Student: A phenylalanine on a helix, beside a proline and two glycines, marks this site on protein-glutamate methylesterase from Pseudomonadota. The binder is a nanobody.

Target sequence: MKAPLVTSEKLIIIGASTGGTEAIRAVLEPLPANAPAILITQHMPGGFTRSFAERLDRLCRITVKEATDGERILPGHAYIAPGDQHLKLARSGANYVARLDSGPPVNRHRPSVDVLFHSAAQHAGKNSIGVILTGMGKDGAVGLLEMRQAGAPTIAQNEQSCGLRYAP

Starting nanobody: QWQLVESGGGLVQAGGSLRLSCTASGFTVSTNEMGWYRQTAGNEREWVAFINTEGKTTYADSVKGRFTISRDNAKNTVYLQMNSLKPEDTAVYYCATLRYVSGSSRAYWGQGTPVTVSS

Folding the sequences together gives this model.
Amino acid sequence: MKAPLVTSEKLIIIGASTGGTEAIRAVLEPLPANAPAILITQHMPGGFTRSFAERLDRLCRITVKEATDGERILPGHAYIAPGDQHLKLARSGANYVARLDSGPPVNRHRPSVDVLFHSAAQHAGKNSIGVILTGMGKDGAVGLLEMRQAGAPTIAQNEQSCGLRYAP
Amino acid sequence: QWQLVESGGGLVQAGGSLRLSCTASGFTVSTNEMGWYRQTAGNEREWVAFINTEGKTTYADSVKGRFTISRDNAKNTVYLQMNSLKPEDTAVYYCATLRYVSGSSRAYWGQGTPVTVSS
Repeated sequence: MKAPLVTSEKLIIIGASTGGTEAIRAVLEPLPANAPAILITQHMPGGFTRSFAERLDRLCRITVKEATDGERILPGHAYIAPGDQHLKLARSGANYVARLDSGPPVNRHRPSVDVLFHSAAQHAGKNSIGVILTGMGKDGAVGLLEMRQAGAPTIAQNEQSCGLRYAP
Repeated sequence: QWQLVESGGGLVQAGGSLRLSCTASGFTVSTNEMGWYRQTAGNEREWVAFINTEGKTTYADSVKGRFTISRDNAKNTVYLQMNSLKPEDTAVYYCATLRYVSGSSRAYWGQGTPVTVSS
């Protein structure tokens, strides 16, 4: 059977700590070109996020890019937070758009996974799926709970495996 | 073993210049992406400059036009030329690279070289 078409307009929201680059690749590489839109915050130094996005873009059937402020969030695309700015999901009329924020670090991180997840809970709710790919101190835990409380399915990968499991 | 050693930091007056060096061992700077970062007390490290394997450079907005990253492949060294220094450039400066291994990535950092810009 074929993977479902991107007709549900779901958004996939991914957070990962340093060392999560392989887990992100493993999630994105098998996706079909019409996959749901994906927003990613990976704890990674600036400069490297652009290079990481370019590498993934060459490996994947979806388009992978570093997010640009104000751009429309589209199916078949993955948007990676730049390494010194927070990425947020926002709305502009009927569209989801990316918002970049140079505010202070959250949970000692910029980009912060909690910032992205909170924005997804606020603006997408049950239309989003929250995913944590690697264990991280505090960053991402509160936001993933907020997404779950807003009706989003949530998934967490533990540090000892590359497999995904459903977050309780 | 991959190692990075920074040097060239010191005390300089505002408006002055310094050139930092980052010498690599265990790997080749020309085949690895390299970055400069800085950290003030009580804060997270802040990205400053980046050079990829093709020599393309990018910079944080706060340093564009004043700082230049470059490399010397024969010396296996990456430089940060810092001009028009301001007191807010005071920090410990680190160079870094990522090593991509199957299953993960790992950041390698130097020990840092302190820079103080007096007003």

How are its variants compared?

Tutor: Every structure here is predicted, and every verdict on binding is computed from those structures, not measured. Numbering runs sequentially along each chain, with no antibody scheme, and all mutations are in the binder.

Student: The first step changes Glu33 to Tyr in CDR1 and Ser104 to His in CDR3. What happens?

Tutor: Glu33 rests against target Phe48, hydrogen-bonds to Ser51 and forms a salt bridge with Arg55, while Ser104 lies against target Gly19. Predicted affinity is lower, with no reliable placement for the binder. Losing the charge pair may contribute. The start remains the best design so far.

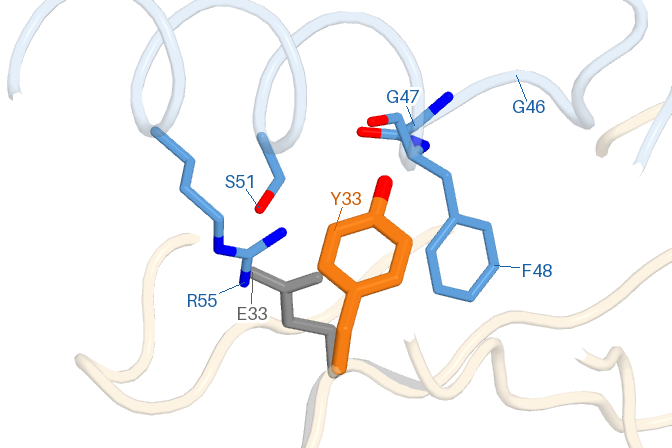
Glu33 to Tyr, with the old side chain gray, the new one orange, and target residues including Phe48, Ser51 and Arg55 blue. Each close-up shows one of several predicted models, with close polar atoms joined by dashes; only those that persist from model to model count as bonds in the text.

Student: What about Thr58 to Asp in CDR2, with Tyr100 to Gln in CDR3?

Tutor: Thr58 grazes target Arg50; Tyr100 contacts target Thr21 and hydrogen-bonds to Arg55. This pair gives much higher predicted affinity, and both mutations carry forward. Asp58 forms a salt bridge with target Arg50, whereas Gln100 only brushes Thr21. The new charge pair is the likelier cause, though neither mutation is tested alone.

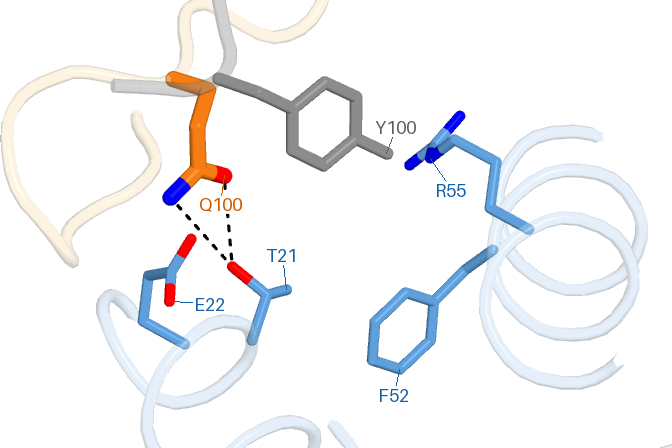
Tyr100 to Gln, near target Thr21 and Arg55.

Student: From there, Ala96 to Trp and Ser105 to Leu, both in CDR3?

Tutor: Ala96 just reaches target Phe48, and Ser105 skims target Thr18 and Thr21. Predicted affinity is far lower. No dependable pose emerges, so crowding by the larger side chains is only a guess.

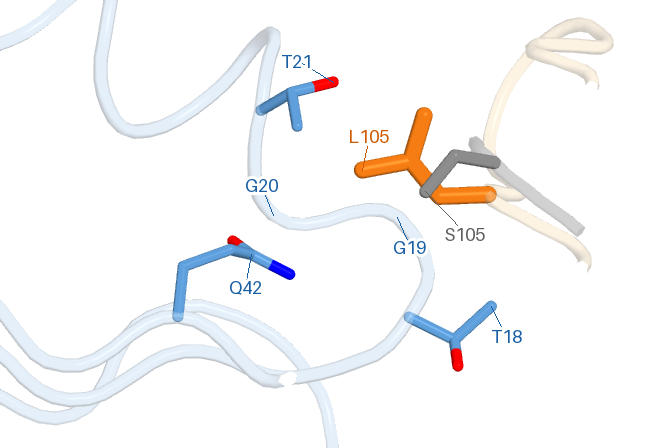
Ser105 to Leu, beside target Thr18, Gly19 and Thr21.

Student: And Glu33 to Lys with Ala96 to Glu?

Tutor: Both old residues touch target Phe48, and Glu33 also engages Ser51 and Arg55. The result is much lower predicted affinity and an uncertain pose. Lysine could repel target Arg55, and glutamate could be costly to bury beside an aromatic ring.

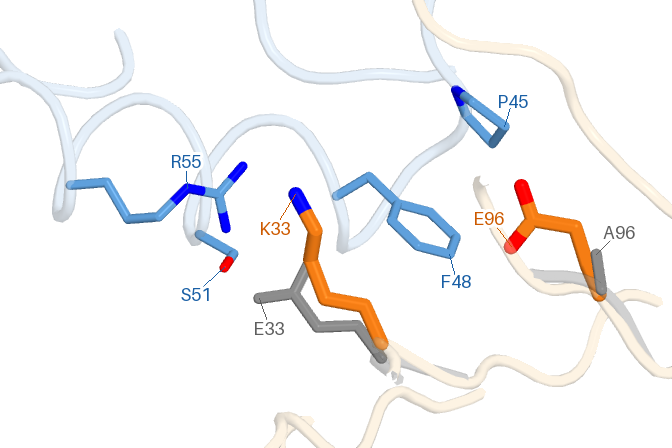
Glu33 to Lys and Ala96 to Glu, with target Pro45, Phe48 and Arg55.

Student: How do Gly103 to Pro and Ser105 to Ile fare?

Tutor: In CDR3, Gly103 lightly touches target Gly19 and Glu22, as Ser105 does Thr18 and Thr21. Predicted affinity comes out lower, and the binder shifts. Pro103 meets target Arg25, and Ile105 settles against target Phe52, Arg55, Leu56 and Leu59, both adding backbone hydrogen bonds. However, binder Asp58 loses its bridge to Arg50, and binder Phe50 leaves Ser51. The gains apparently fail to repay such losses.

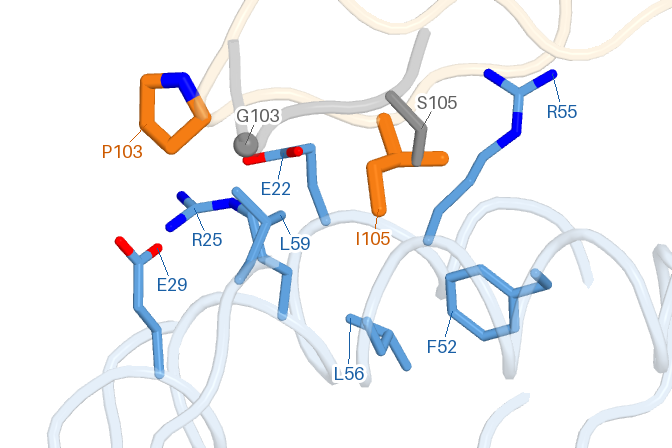
Gly103 to Pro and Ser105 to Ile, with target Arg25, Phe52, Arg55 and Leu56.

Student: Suppose we take Glu33 to Trp and Thr97 to Met?

Tutor: Glu33 holds target Ser51 and Arg55 beside Phe48, which Thr97 of CDR3 grazes. Predicted affinity is far lower, without a trustworthy pose. Tryptophan cannot replace the negative charge, although methionine may share the blame.

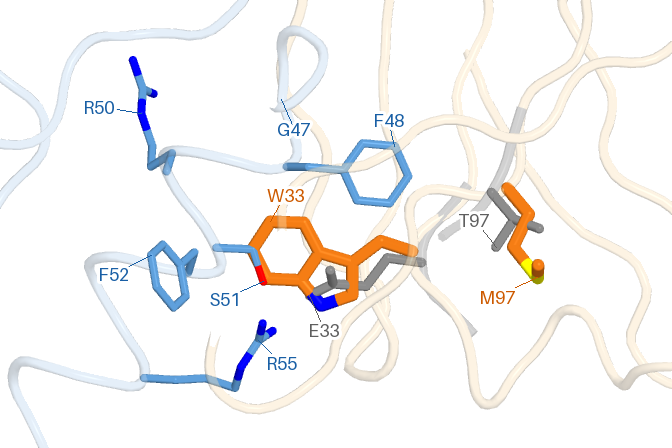
Glu33 to Trp and Thr97 to Met, around target Phe48, Ser51 and Arg55.

Student: What of Phe50 to Gly with Ala96 to Trp?

Tutor: Phe50 in CDR2 covers target Gly47, Phe48 and Ser51, while Ala96 brushes Phe48. This step leaves predicted affinity much lower and the placement unresolved. A target glycine exposes backbone for a flat ring to lie on, so removing the ring plausibly hurts, but Trp96 may hurt too.

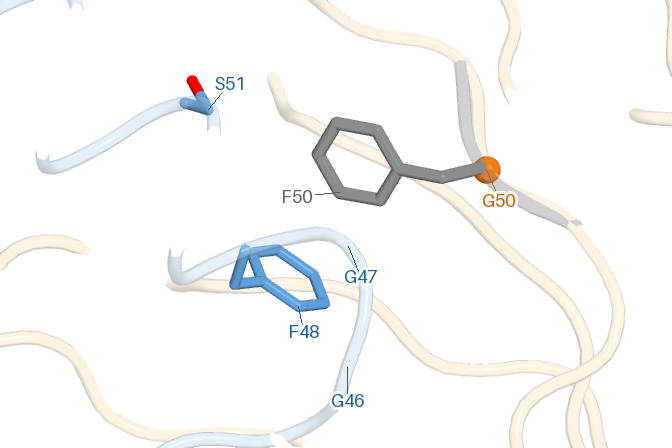
Phe50 to Gly, opposite target Gly47, Phe48 and Ser51.

Student: Gly103 to Tyr and Ser105 to Arg?

Tutor: The originals make faint contacts with target Thr18, Gly19, Thr21 and Glu22. Far lower predicted affinity follows. The pose is too uncertain to explain why, though the loop may need small residues here.

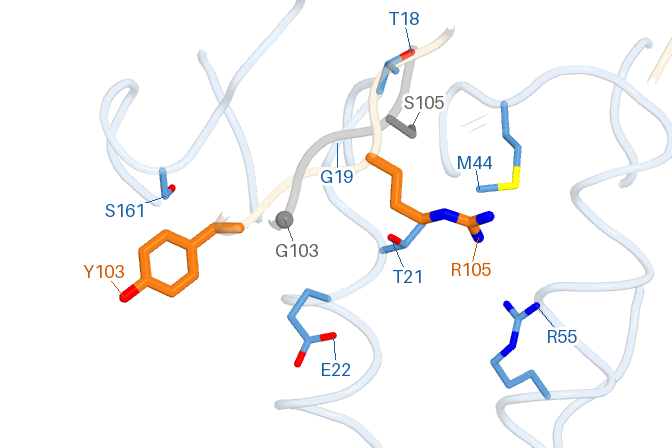
Gly103 to Tyr and Ser105 to Arg, with target Thr18, Gly19, Thr21 and Glu22.

Student: What happens with Ser104 to Met and Ser105 to Lys?

Tutor: Ser104 skims target Gly19, and Ser105 skims Thr18 and Thr21. Again predicted affinity is much lower, with no clear binding arrangement. That fits a preference for small side chains in this stretch, without proving it.

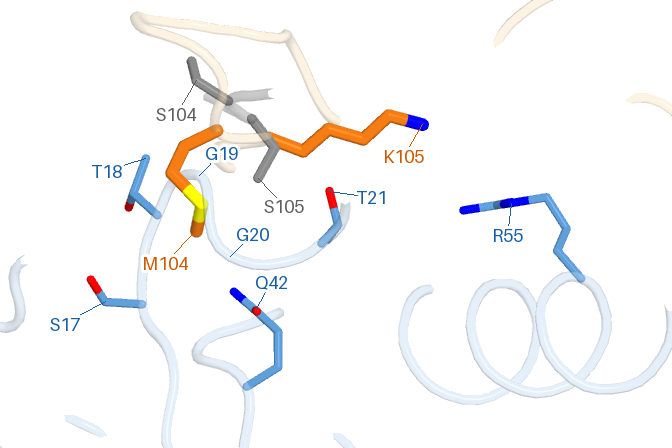
Ser104 to Met and Ser105 to Lys, near target Thr18, Gly19 and Thr21.

Student: And Glu33 to Gln together with Leu98 to Tyr?

Tutor: Glu33 pairs with target Arg55, and Leu98 in CDR3 nestles against target Met44, Pro45 and Phe48. Predicted affinity is far lower, and the binder cannot be placed reliably. Glutamine keeps the shape but lacks the charge, while tyrosine may fit the nonpolar patch poorly. Either could be responsible.

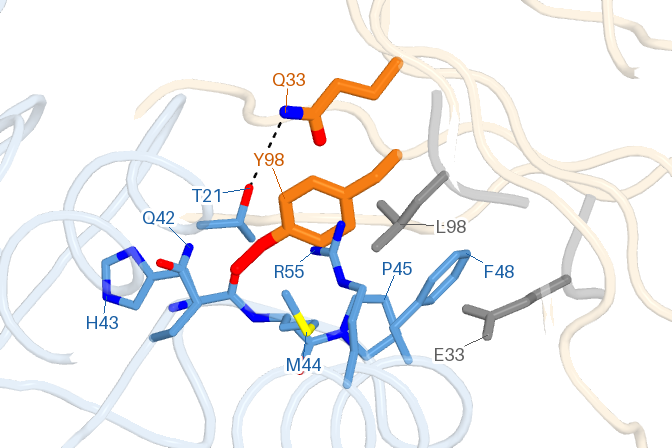
Leu98 to Tyr and Glu33 to Gln, with target Met44, Pro45, Phe48 and Arg55.

Student: Within CDR2, what do Phe50 to Leu and Lys56 to Glu do?

Tutor: Phe50 lies over target Gly47, Phe48 and Ser51, and Lys56 forms a salt bridge with target Glu54. The variant has much lower predicted affinity. Its pose is doubtful, but leucine offers less flat surface, and glutamate would presumably repel Glu54.

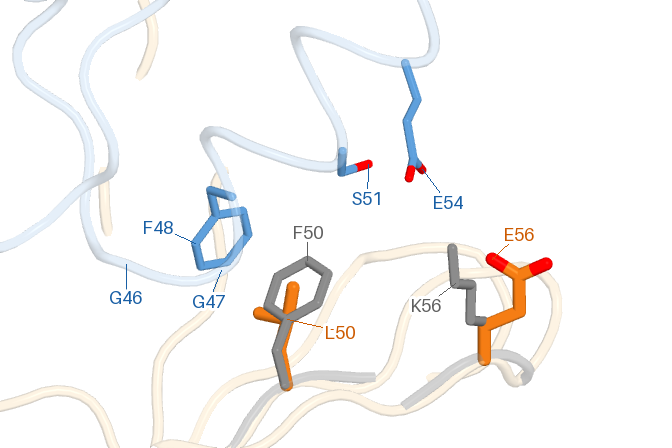
Phe50 to Leu and Lys56 to Glu, facing target Gly47, Phe48 and Glu54.

Student: How about Lys56 to Asp and Ala96 to Tyr?

Tutor: Lys56 pairs with target Glu54, and Ala96 scarcely reaches Phe48. Predicted affinity ends up far lower. Tyr96 does press against target Pro45 and Phe48, but Asp56 finds no lasting partner and binder Leu98 loses target Met44. The broken bridge, the disturbed packing or both could explain it.

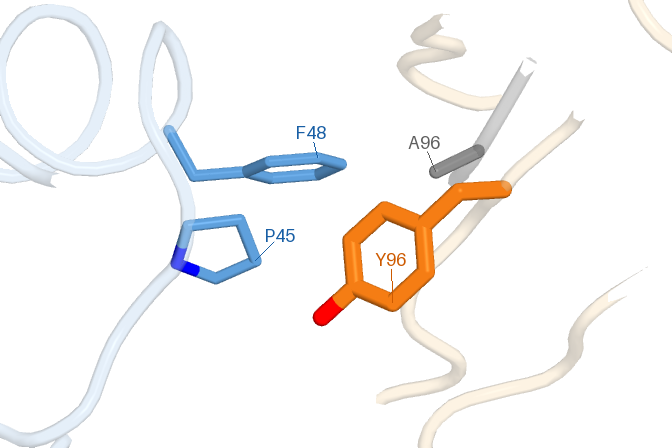
Ala96 to Tyr, beside target Pro45 and Phe48.

Student: What if Glu33 to Tyr comes with Gly103 to His?

Tutor: Glu33 engages target Phe48, Ser51 and Arg55, and Gly103 grazes Gly19 and Glu22. Here predicted affinity is much lower, with no convincing pose. Tyr33 has now fared poorly in two pairings, which casts suspicion on it without isolating it.

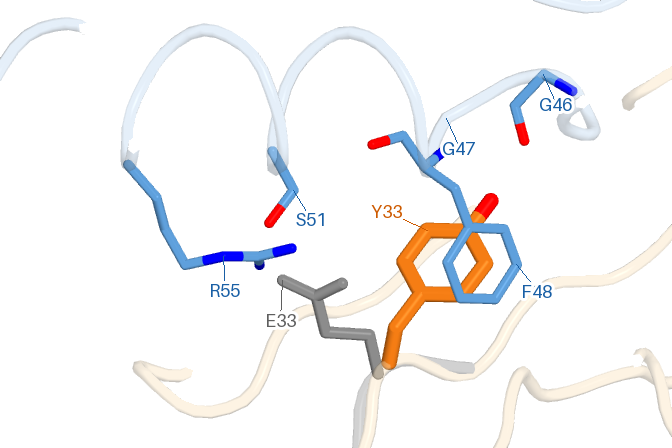
Glu33 to Tyr, with target Phe48, Ser51 and Arg55.

Student: And Glu33 to Ser with Leu98 to Lys?

Tutor: Glu33 bridges to target Arg55, while Leu98 covers Met44, Pro45 and Phe48. Predicted affinity is far lower, and the binder adopts a different pose. Lys98 forms a salt bridge with target Asp57 and hydrogen-bonds to the backbone of Asp57, Cys60 and Ile62; Ser33 only brushes that area. Probably the original site no longer suits these side chains.

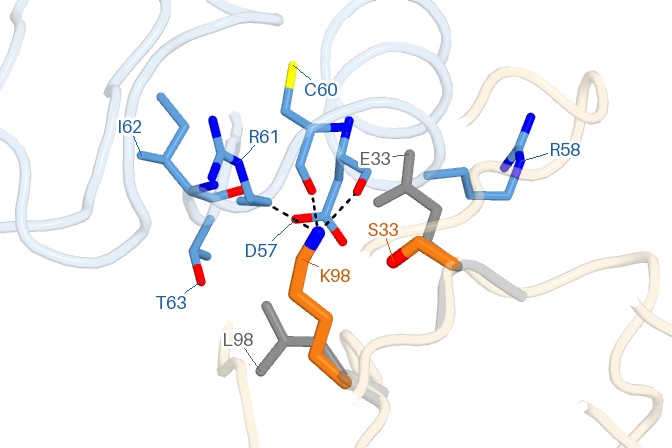
Leu98 to Lys and Glu33 to Ser, near target Asp57, Cys60 and Ile62.

Student: What about Ala96 to Leu and Gln100 to Tyr?

Tutor: Ala96 grazes target Phe48, and Gln100 grazes target Thr21. Predicted affinity is higher, making this the best design so far. Leu96 sits against target Pro45 and Phe48, while the restored Tyr100 lightly touches Thr21, Met44, Phe48 and Arg55. Binder Trp47 also gains a hydrogen bond to the backbone of target Gly46 and contact with Asp84. Leucine plausibly fills a nonpolar gap where tyrosine or tryptophan may be too bulky, though Tyr100 could contribute.

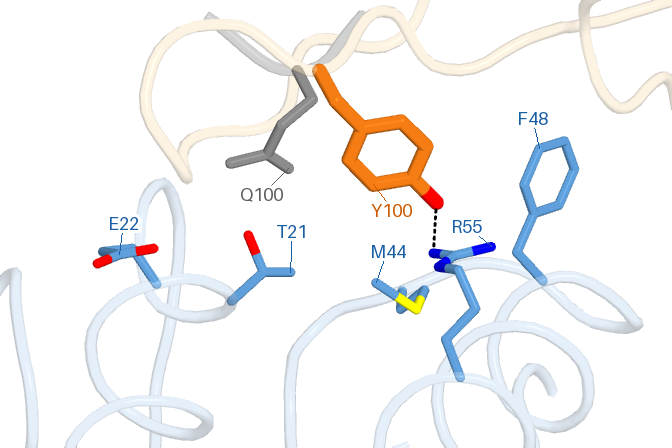
Gln100 to Tyr, among target Thr21, Met44, Phe48 and Arg55.

Student: On that design, Lys56 to Asp and Leu96 to Ile?

Tutor: Lys56 pairs with target Glu54, and Leu96 contacts Pro45 and Phe48. This step gives much lower predicted affinity. Asp56 has no stable contact, and Ile96 keeps only Pro45. Both the charge reversal and isoleucine's branching close to the backbone may matter.

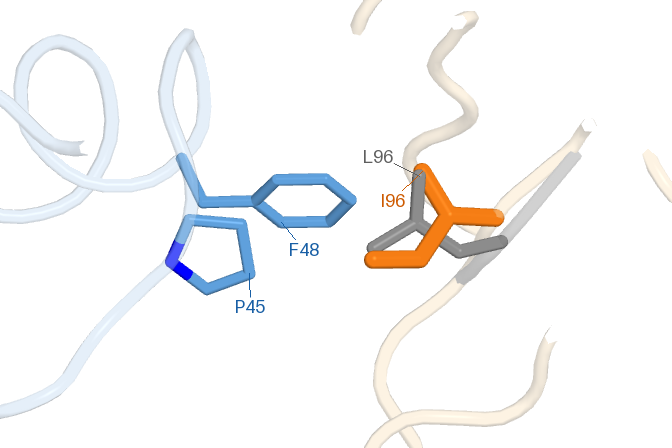
Leu96 to Ile, next to target Pro45 and Phe48.

Student: And Glu33 to Asp with Lys56 to Ser?

Tutor: Glu33 and Lys56 form salt bridges with target Arg55 and Glu54, respectively. Predicted affinity is lower. Asp33 keeps target Phe48 and Ser51 but loses Arg55, presumably because it is too short, and Ser56 makes no consistent contact. The costs of the two lost bridges cannot be separated.

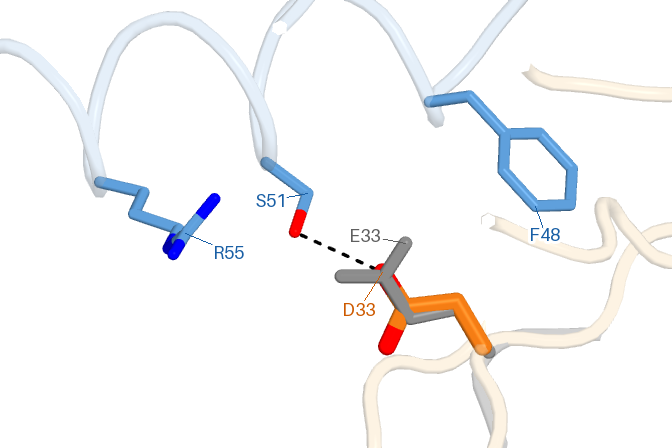
Glu33 to Asp, with target Phe48, Ser51 and Arg55.

Student: Which design comes out best overall?

Tutor: The one that differs from the start by Thr58 to Asp and Ala96 to Leu, with tyrosine back at position 100. Its predicted affinity is far higher than the start's, and its interface is modelled with confidence.

Its sequence: QWQLVESGGGLVQAGGSLRLSCTASGFTVSTNEMGWYRQTAGNEREWVAFINTEGKTDYADSVKGRFTISRDNAKNTVYLQMNSLKPEDTAVYYCLTLRYVSGSSRAYWGQGTPVTVSS

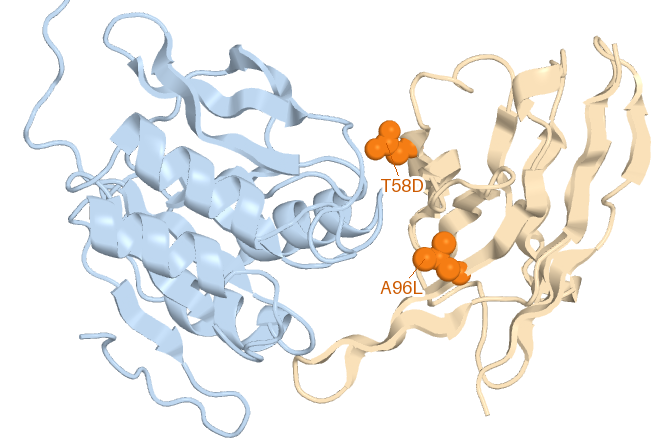
The whole complex, with the target pale blue, the binder pale orange, and binder Asp58 and Leu96 as orange spheres.

Student: So what does this target want from a binder?

Tutor: The predictions favor nonpolar cover from target Met44 to Phe48. Binder Leu96 and Leu98 meet Pro45 and Phe48, while the rings of binder Phe50 and framework Tyr37 and Trp47 lie along Pro45, Gly46 and Gly47. Around that core they favor complementary charges with enough reach: binder Glu33 for target Arg55, Lys56 for Glu54, and Asp58 for Arg50.

They disfavor replacing binder Glu33, Phe50, Lys56 or Leu98, putting an aromatic or acidic residue at 96, and enlarging positions 103 to 105. Because the mutations come in pairs, each preference is an inference, but new contacts appear to be a poor trade when they cost an existing salt bridge.